# A minibinder on the edge of a WD40 repeat domain

The starting design is a 65-residue minibinder that lays its first strand alongside a strand of the target, a WD40 repeat domain-containing protein from Aphanizomenonaceae. Its helix rests on the neighboring target strands.

Target: EQFTLEGHSSRVYAVAVTADNQRVISGSSDNTVKVWNLQTGEEQFTLEGHSSLVTAVAVTADNQRVISGSDDKTVKVWNLQTGEEQFTLEGHSSRVYAVAVTADNQRVISGSLDNTVKVWNLQTGEEIATFTGDSDFLSCAVALPNQFTDTLTIVAGDAGGMVHFLKLENGGE

Starting design: MGRLYVEVRVGSIKSIYIEHDKEENLYALIFEDKKGNETEVYFPLKSEAERIKNHVKKFIELFKQ

Predicted complex (target, then binder):
């Protein structure tokens, strides 16, 4: 069967499914993120706060938080159980186009049209690291931490056609 | 801060594949360029190497348009 996610007043740019397969997260040009019950198709929350298009969404592996990236240059972290905004992550100087979250629920990764990839502490909202490239970052992903080397591998693709593999050591300065 | 580890230009890639390093019990995601040079990135789990491979392949599709 097919489910239709009605309720956004504009185009949907981003979709994610929670790891427990209970919910769908959507981001839209109406500046909202919506949370939906996957089994019933019913809207559970509308997450308002972004002042421009929501271009990327992600959900933490523990199903506790939603991450959103926006043309308003911010990343926002939301409580998935309550729908409340927990952090606004400011620092990018242009649109945030991609977001990812580590499987240990400790870090947020963001890629931006300001030519940077940023890493944020999910618990505190603080920026941990910035990688500056030569062009816009259009995608990002992050691998599970290597338990033997305590390092995190971040993958980021840019508008110039380069895929960067970035290594962040445990504790990231 | 974060450190650059490896860069791969999507237009130079001939093949992408995964090899199991049985001695270290790691999975190498290997990018072979058109000149025969190889760039390797290692993962402790095959599933992670596959997931990253698929992410890179999806990114490459953006440049086929």
């Amino acid at each position: 069967e097919q489910f239709t996610l009605e309720g956004h007043s504009s185009r949907v740019y981003a979709v994610a499914v929670t790891a427990d397969n209970q919910r769908v997260i959507s981001g839209s040009s109406d500046n909202t993120v919506k949370v939906w019950n996957l089994q019933t198709g019913e809207e559970q929350f509308t997450l308002e706060g972004h002042s421009s298009l929501v271009t990327a969404v992600a959900v933490t592996a523990d199903n506790q938080r939603v991450i959103s990236g926006s043309d308003d240059k911010t990343v926002k972290v939301w409580n998935l159980q309550t729908g409340e905004e927990q952090f606004t992550l400011e620092g990018h100087s242009s649109r945030v186009y991609a977001v990812a979250v580590t499987a240990d629920n400790q870090r947020v990764i963001s890629g931006s049209l300001d030519n940077t990839v940023k890493v944020w502490n999910l618990q505190t909202g603080e920026e941990i690291a910035t990688f500056t490239g030569d062009s816009d970052f259009l995608s990002c992903a992050v691998a599970l931490p290597n338990q033997f080397t305590d390092t995190l591998t971040i993958v980021a693709g840019d508008a110039g056609g380069m895929v960067h593999f970035l290594k962040l050591e445990n504790g990231g300065e | 801060m974060g450190r650059l580890y490896v860069e791969v230009r999507v237009g130079s890639i001939k093949s992408i594949y995964i090899e199991h390093d049985k001695e270290e019990n790691l999975y190498a995601l290997i990018f072979e360029d058109k000149k025969g040079n190889e760039t390797e990135v290692y993962f402790p789990l095959k599933s992670e190497a596959e997931r990253i491979k698929n992410h890179v392949k999806k990114f490459i599709e953006l440049f086929k348009q």

Residues numbered up to 65 are the binder's, and those above 100 are the target's. Backbone hydrogen bonds join the first strand and the following loop to target Gly161, Val163, Phe165 and Lys167, while binder side chains surround Phe165.

All structures and outcomes here come from computation, with no affinity measured. Each trial modifies the parent sequence, meaning the best design so far.

## The strand tip and the helix

Val10, in the loop after the first strand, touches target Gly161 and bonds to its backbone. Does V10I make a stronger binder, a weaker one, or no change? No change is predicted. Ile10 keeps both interactions, so its extra methyl group seems to add little.

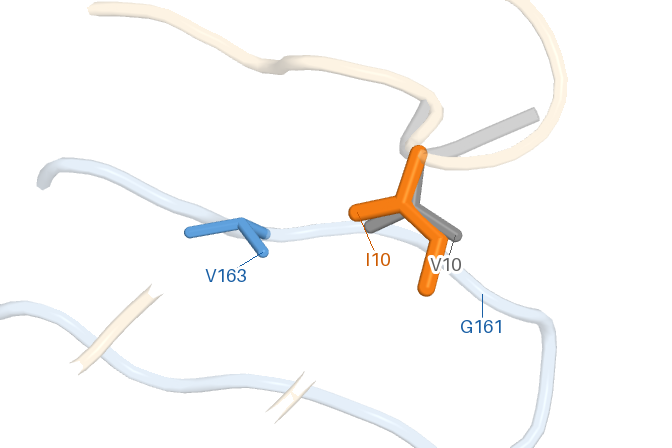
V10I near Gly161 and Val163, with the old side chain gray, the new one orange and target residues blue. Throughout, dashed lines are the polar contacts of just the one model drawn; the description keeps to bonds found in a majority of the models.

Phe59 on the helix lies against target Gly157, Asp158 and Val163. How would F59H change engagement with the target? It weakens predicted engagement. His59 keeps those neighbors, reaches Leu138, and hydrogen-bonds to Ser139 and the Asp158 backbone. The new bonds probably fail to repay the cost of burying a more polar ring.

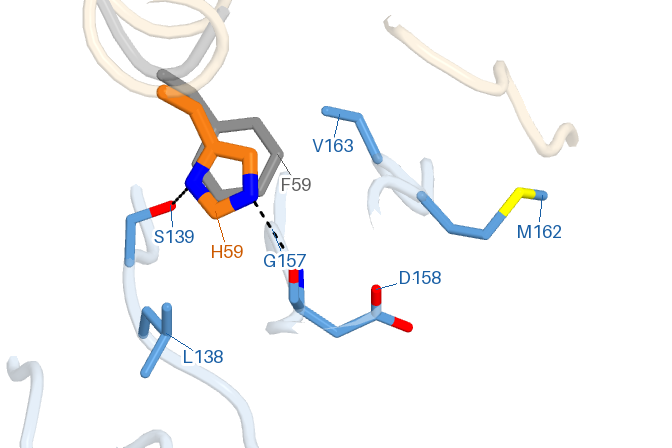
F59H among target Leu138, Ser139, Gly157, Asp158 and Val163.

His55, a helical turn earlier, rests on target Cys140 and Ala141. Following H55M, how does the binder compare with the parent sequence? It is predicted to bind worse. The complex cannot be modelled confidently, so the cause is uncertain, though a flexible chain may fill this spot less well than a flat ring.

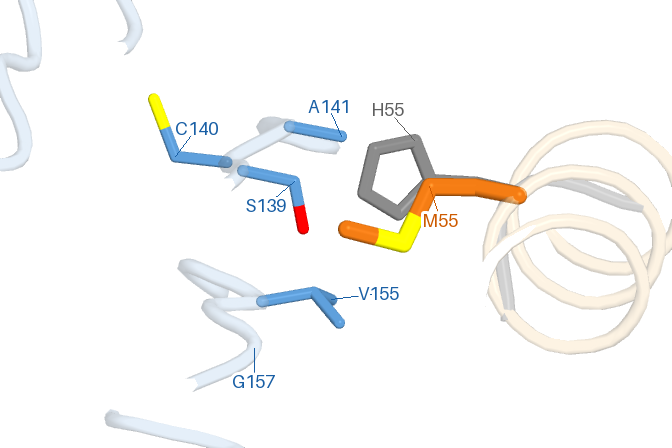
H55M beside target Ser139, Cys140, Ala141 and Val155.

## The paired strand and the core behind it

Arg3 and Val8 bond to the backbones of target Lys167 and Val163, while Phe43 in the fourth strand touches Ala143. Do R3Y, V8I and F43E together give stronger, weaker or unchanged binding? Predicted binding is about unchanged. The backbone bonds persist, Tyr3 hydrogen-bonds to Glu169, Ile8 reaches Phe165, and Glu43 trades Ala143 for a hydrogen bond to Thr153. Gains and losses may cancel, but the individual effects cannot be separated.

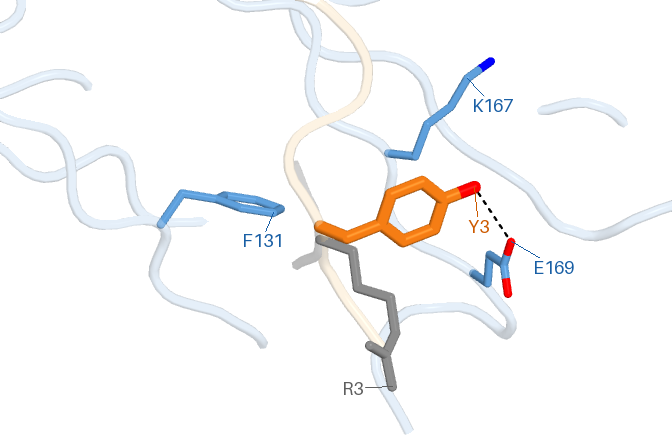
R3Y, one of this trial's substitutions, near target Phe131, Lys167 and Glu169.

Leu4 leans on target Phe131. What would L4V do to engagement? The prediction leaves it much the same. Val4 only grazes Phe165 and Leu166, which suggests that the Phe131 contact from this position is dispensable.

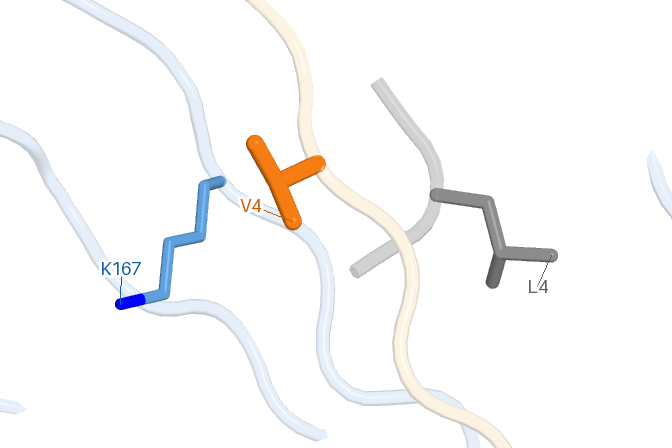
L4V near target Lys167, with the old binder laid onto the new pose.

Phe31 in the third strand meets target Phe165. How does F31V compare with the parent sequence? Its predicted binding is worse. Val31 still touches Phe165, but the strand pairing shifts: Leu4 takes over Arg3's backbone bond to Lys167, and Tyr5 loses its hold on Phe165. The larger ring probably helps keep the strands in register.

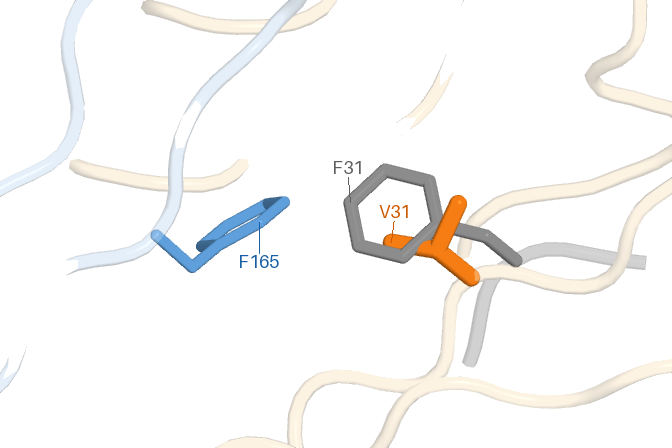
F31V against target Phe165.

Ile52 on the helix sits against target Ala143 and Val155. Is I52Y a stronger binder, a weaker one, or neither? It is a weaker one in the prediction. No reliable placement emerges, but a long, hydroxyl-tipped ring plausibly overcrowds this nonpolar space.

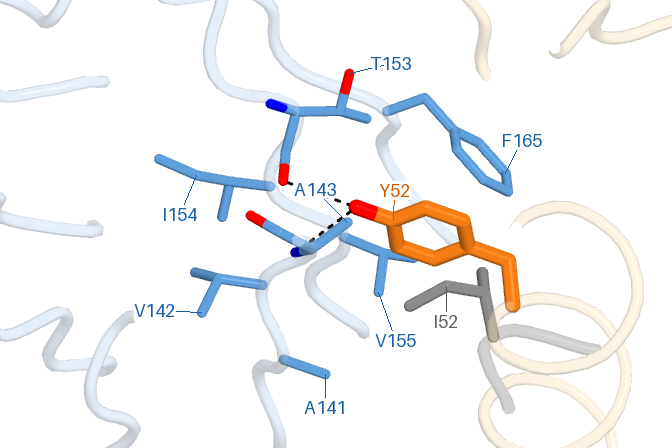
I52Y among target Ala141, Ala143, Thr153, Val155 and Phe165.

Glu7 lies across target Met162 and His164, hydrogen-bonding to the histidine. How would E7N affect engagement? Modelled engagement holds steady. The shorter Asn7 keeps only Met162, so the bond to His164 appears to be worth little.

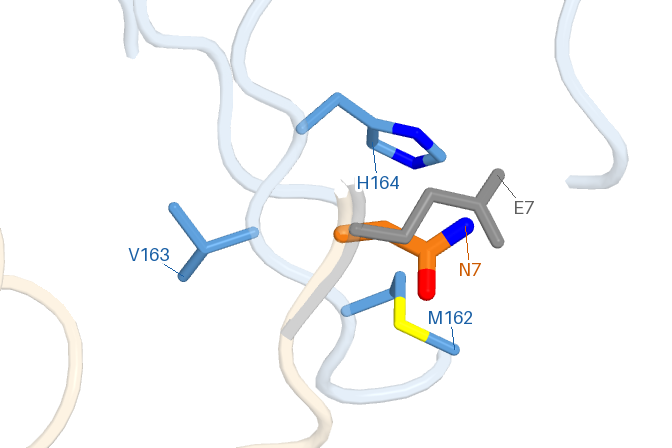
E7N beside target Met162, Val163 and His164.

Val6 touches target Phe165 and bonds to its backbone. Following V6A, how does the binder compare? It is predicted to bind better, and becomes the parent sequence. Ala6 keeps both interactions, and Phe59 now reaches Ser139. The contacts hardly explain the gain, although a smaller side chain may let the binder settle more comfortably around Phe165.

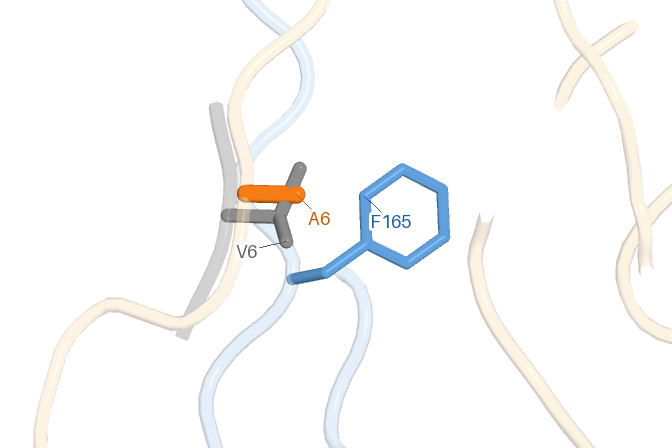
V6A against target Phe165.

In this parent sequence, Arg3 forms a salt bridge with target Glu169 as well as its backbone bond to Lys167. Does the charge reversal R3E mean stronger binding, weaker binding or no change? The computed answer is no change. Glu3 loses the salt bridge and keeps the backbone bond, which is apparently what matters here.

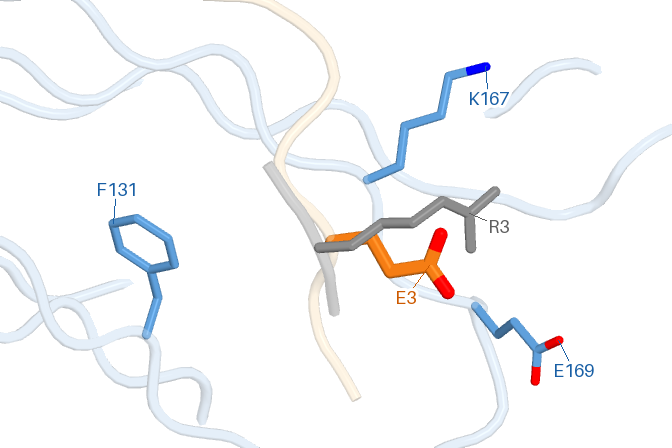
R3E near target Phe131, Lys167 and Glu169.

## The rim of the interface

Arg51 reaches from the helix to hydrogen-bond with the backbone of target Val142. How would R51V alter engagement? Predicted engagement weakens. Val51 makes no lasting contact with the target, presumably because it lacks both the reach and the hydrogen-bond donors of arginine.

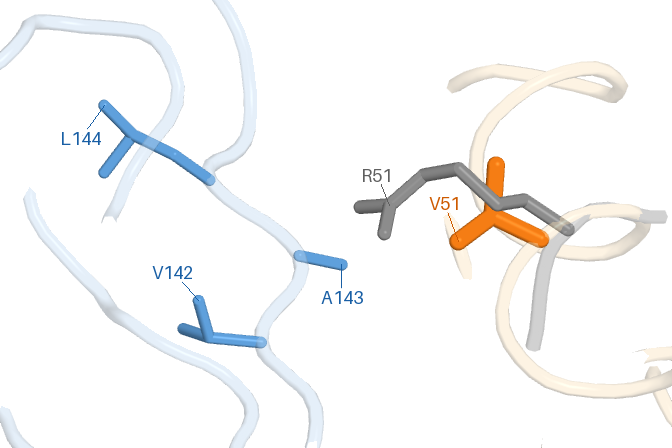
R51V near target Val142, Ala143 and Leu144.

Phe43 now covers target Ala143 and Thr153. How does F43T compare with the parent sequence? It is predicted to bind far worse, and its position on the target becomes uncertain. Threonine may be too short to bridge this gap. Glutamate was tolerated here alongside other substitutions, so reach may matter more than a ring.

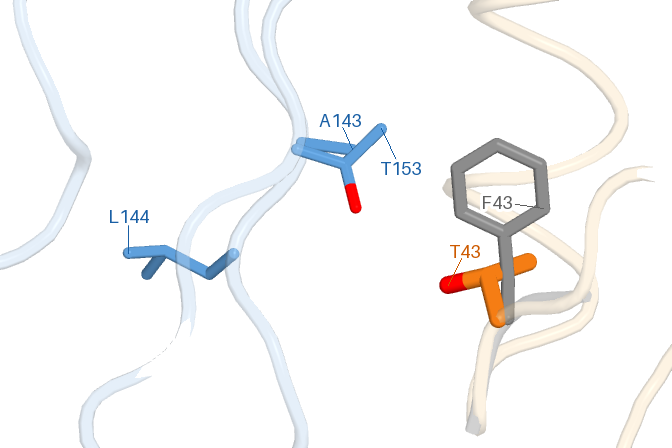
F43T beside target Ala143, Leu144 and Thr153.

Gly2 barely brushes target Phe131, Lys167 and Leu168. Does G2M yield a stronger binder, a weaker one, or no change? It yields a stronger predicted binder and is carried forward with V6A. Met2 settles against Val119, Ala129, Thr130, Phe131 and Leu166. Its long, flexible side chain probably buries a largely hydrophobic patch that glycine leaves uncovered.

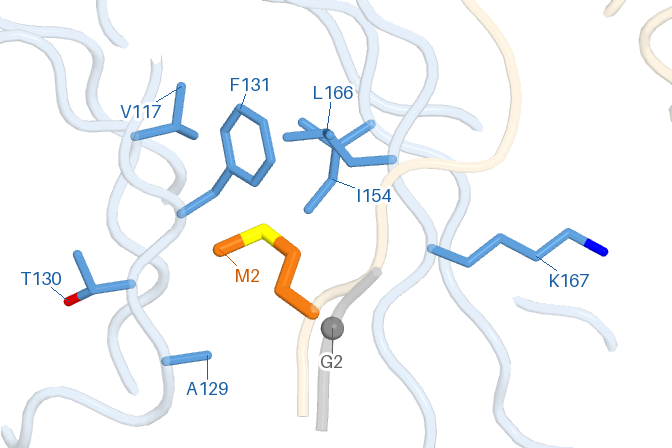
G2M among target Ala129, Thr130, Phe131, Ile154 and Leu166.

His55 still rests on target Cys140 and Ala141. What would H55F do to engagement? It leaves predicted engagement about where it was. Phe55 keeps both neighbors and adds Ser139 and Val155, while Phe59 loses Ser139. Given the methionine result, ring shape seems to count for more here than polarity.

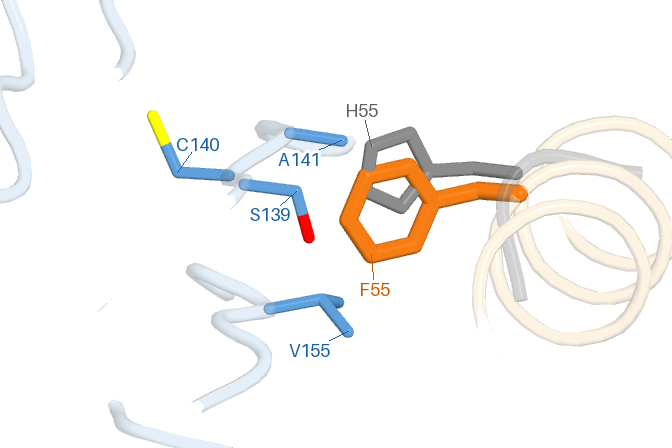
H55F beside target Ser139, Cys140, Ala141 and Val155.

Leu4 now touches target Phe131, His164 and Leu166. Following L4T, how does the binder compare with the parent sequence? It is expected to bind comparably. Thr4 only skims the target, and Glu7 regains contact with His164. As with valine, a smaller side chain appears to cost little.

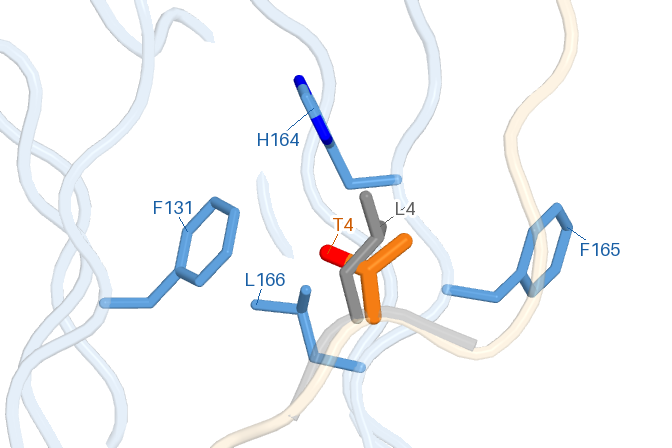
L4T near target Phe131, His164, Phe165 and Leu166.

Glu48 on the helix lies against target Leu144 and hydrogen-bonds to its backbone. Is E48A stronger, weaker or unchanged as a binder? It is predicted to be weaker. Ala48 loses Leu144 and hardly reaches Ala143. New contacts from Met2 to Ile154 and from His55 to Ser139 apparently cannot replace this anchor.

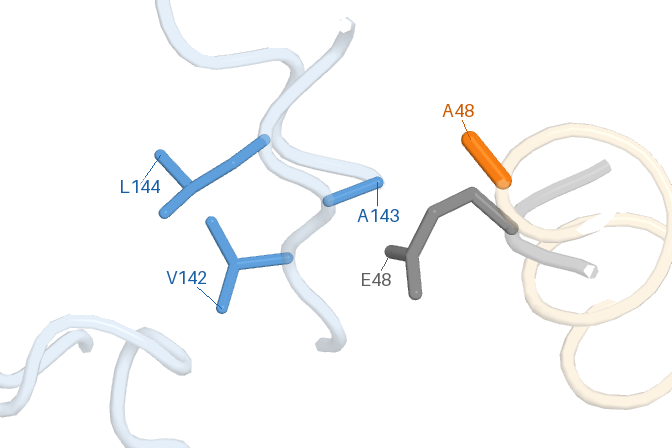
E48A near target Val142, Ala143 and Leu144.

## The sheet and its flanking loops

Leu4 touches target Phe131, His164 and Leu166, Glu7 touches Met162, and Phe31 meets Phe165. How would L4M, E7M and F31Y together change engagement? They greatly weaken it in the prediction, leaving no trustworthy model of the complex. A buried hydroxyl on Tyr31 is one possible cause, since positions 4 and 7 tolerated other substitutions, but no variant isolates it.

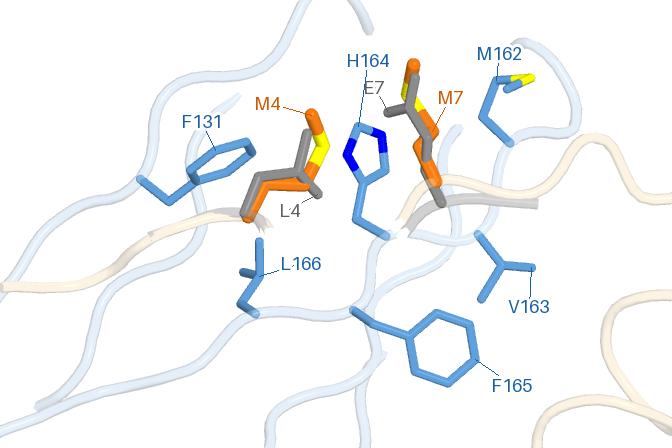
L4M and E7M near target Phe131, Met162, His164, Phe165 and Leu166.

Val10 keeps its contact and backbone bond with target Gly161. How does V10I compare when the parent sequence carries V6A and G2M? Predicted binding is again comparable. Ile10 makes the same contacts, suggesting that either branched side chain serves.

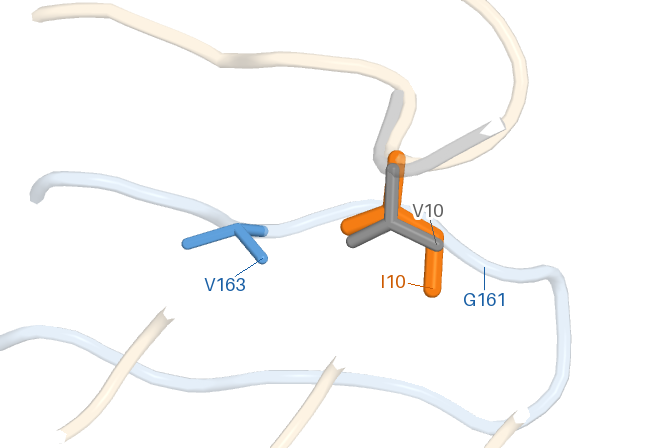
V10I beside target Gly161 and Val163.

Arg3 bonds to the backbone of target Lys167, Pro44 in a loop has no consistent target contact, and Phe63 touches Ala159 and Gly161. Do R3E, P44E and F63M together make a stronger binder, a weaker one, or no change? They make a stronger predicted binder, and all are kept. Glu3 retains the backbone bond, Met63 keeps only Ala159, and Leu62 gains Leu138. Glu44 lies along Asn146, Gln147 and Phe148, hydrogen-bonding to the Gln147 backbone. This new loop contact is a plausible source of the gain, and R3E alone was neutral earlier, but neither P44E nor F63M is tested separately.

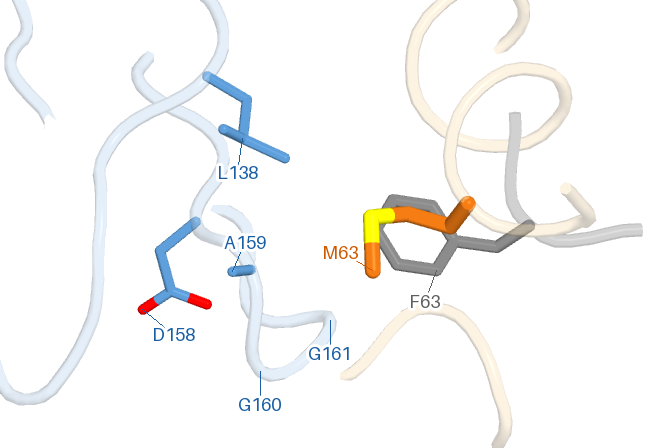
F63M, one of this trial's substitutions, near target Leu138, Asp158, Ala159 and Gly161.

## The whole interface

Which design is best overall? It carries G2M, R3E, V6A, P44E and F63M, and is predicted to bind far better than the starting design, with a confidently modelled interface.

Final design: MMELYAEVRVGSIKSIYIEHDKEENLYALIFEDKKGNETEVYFELKSEAERIKNHVKKFIELMKQ

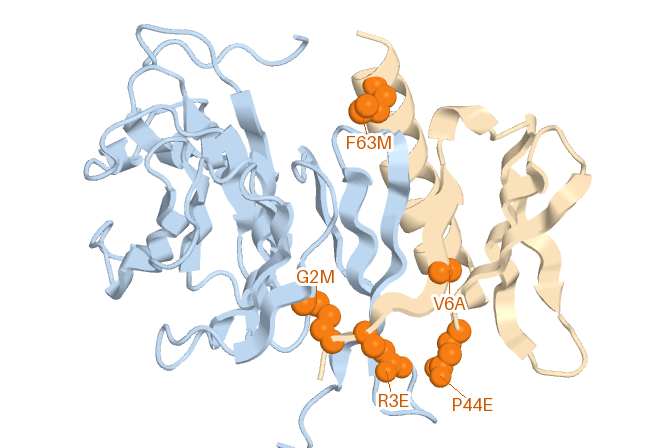
The final complex, with the target pale blue, the binder pale orange and side chains that differ from the start as orange spheres.

What does this target want from a binder? The predictions favor a strand paired in register with target Gly161 through Lys167. Around Phe165, they favor a small alanine at binder position 6 and phenylalanine at 31. A long hydrophobic side chain at 2, here methionine, covers the patch around Phe131 and Leu166. Positions 3, 4, 7 and 10 tolerate the single substitutions tried, with little predicted gain.

Along the helix, the predictions favor a compact aliphatic residue at 52, a ring at 55 and a nonpolar ring at 59. Glu48 and Arg51 supply the length and polarity to reach the backbone of target Leu144 and Val142. Glu44 and Met63 belong to the best design, though their separate contributions are unknown.

The changes to avoid, by these predictions, are short side chains at 31, 43, 48 and 51, tyrosine at 52, methionine at 55, histidine at 59, and the combination of L4M, E7M and F31Y.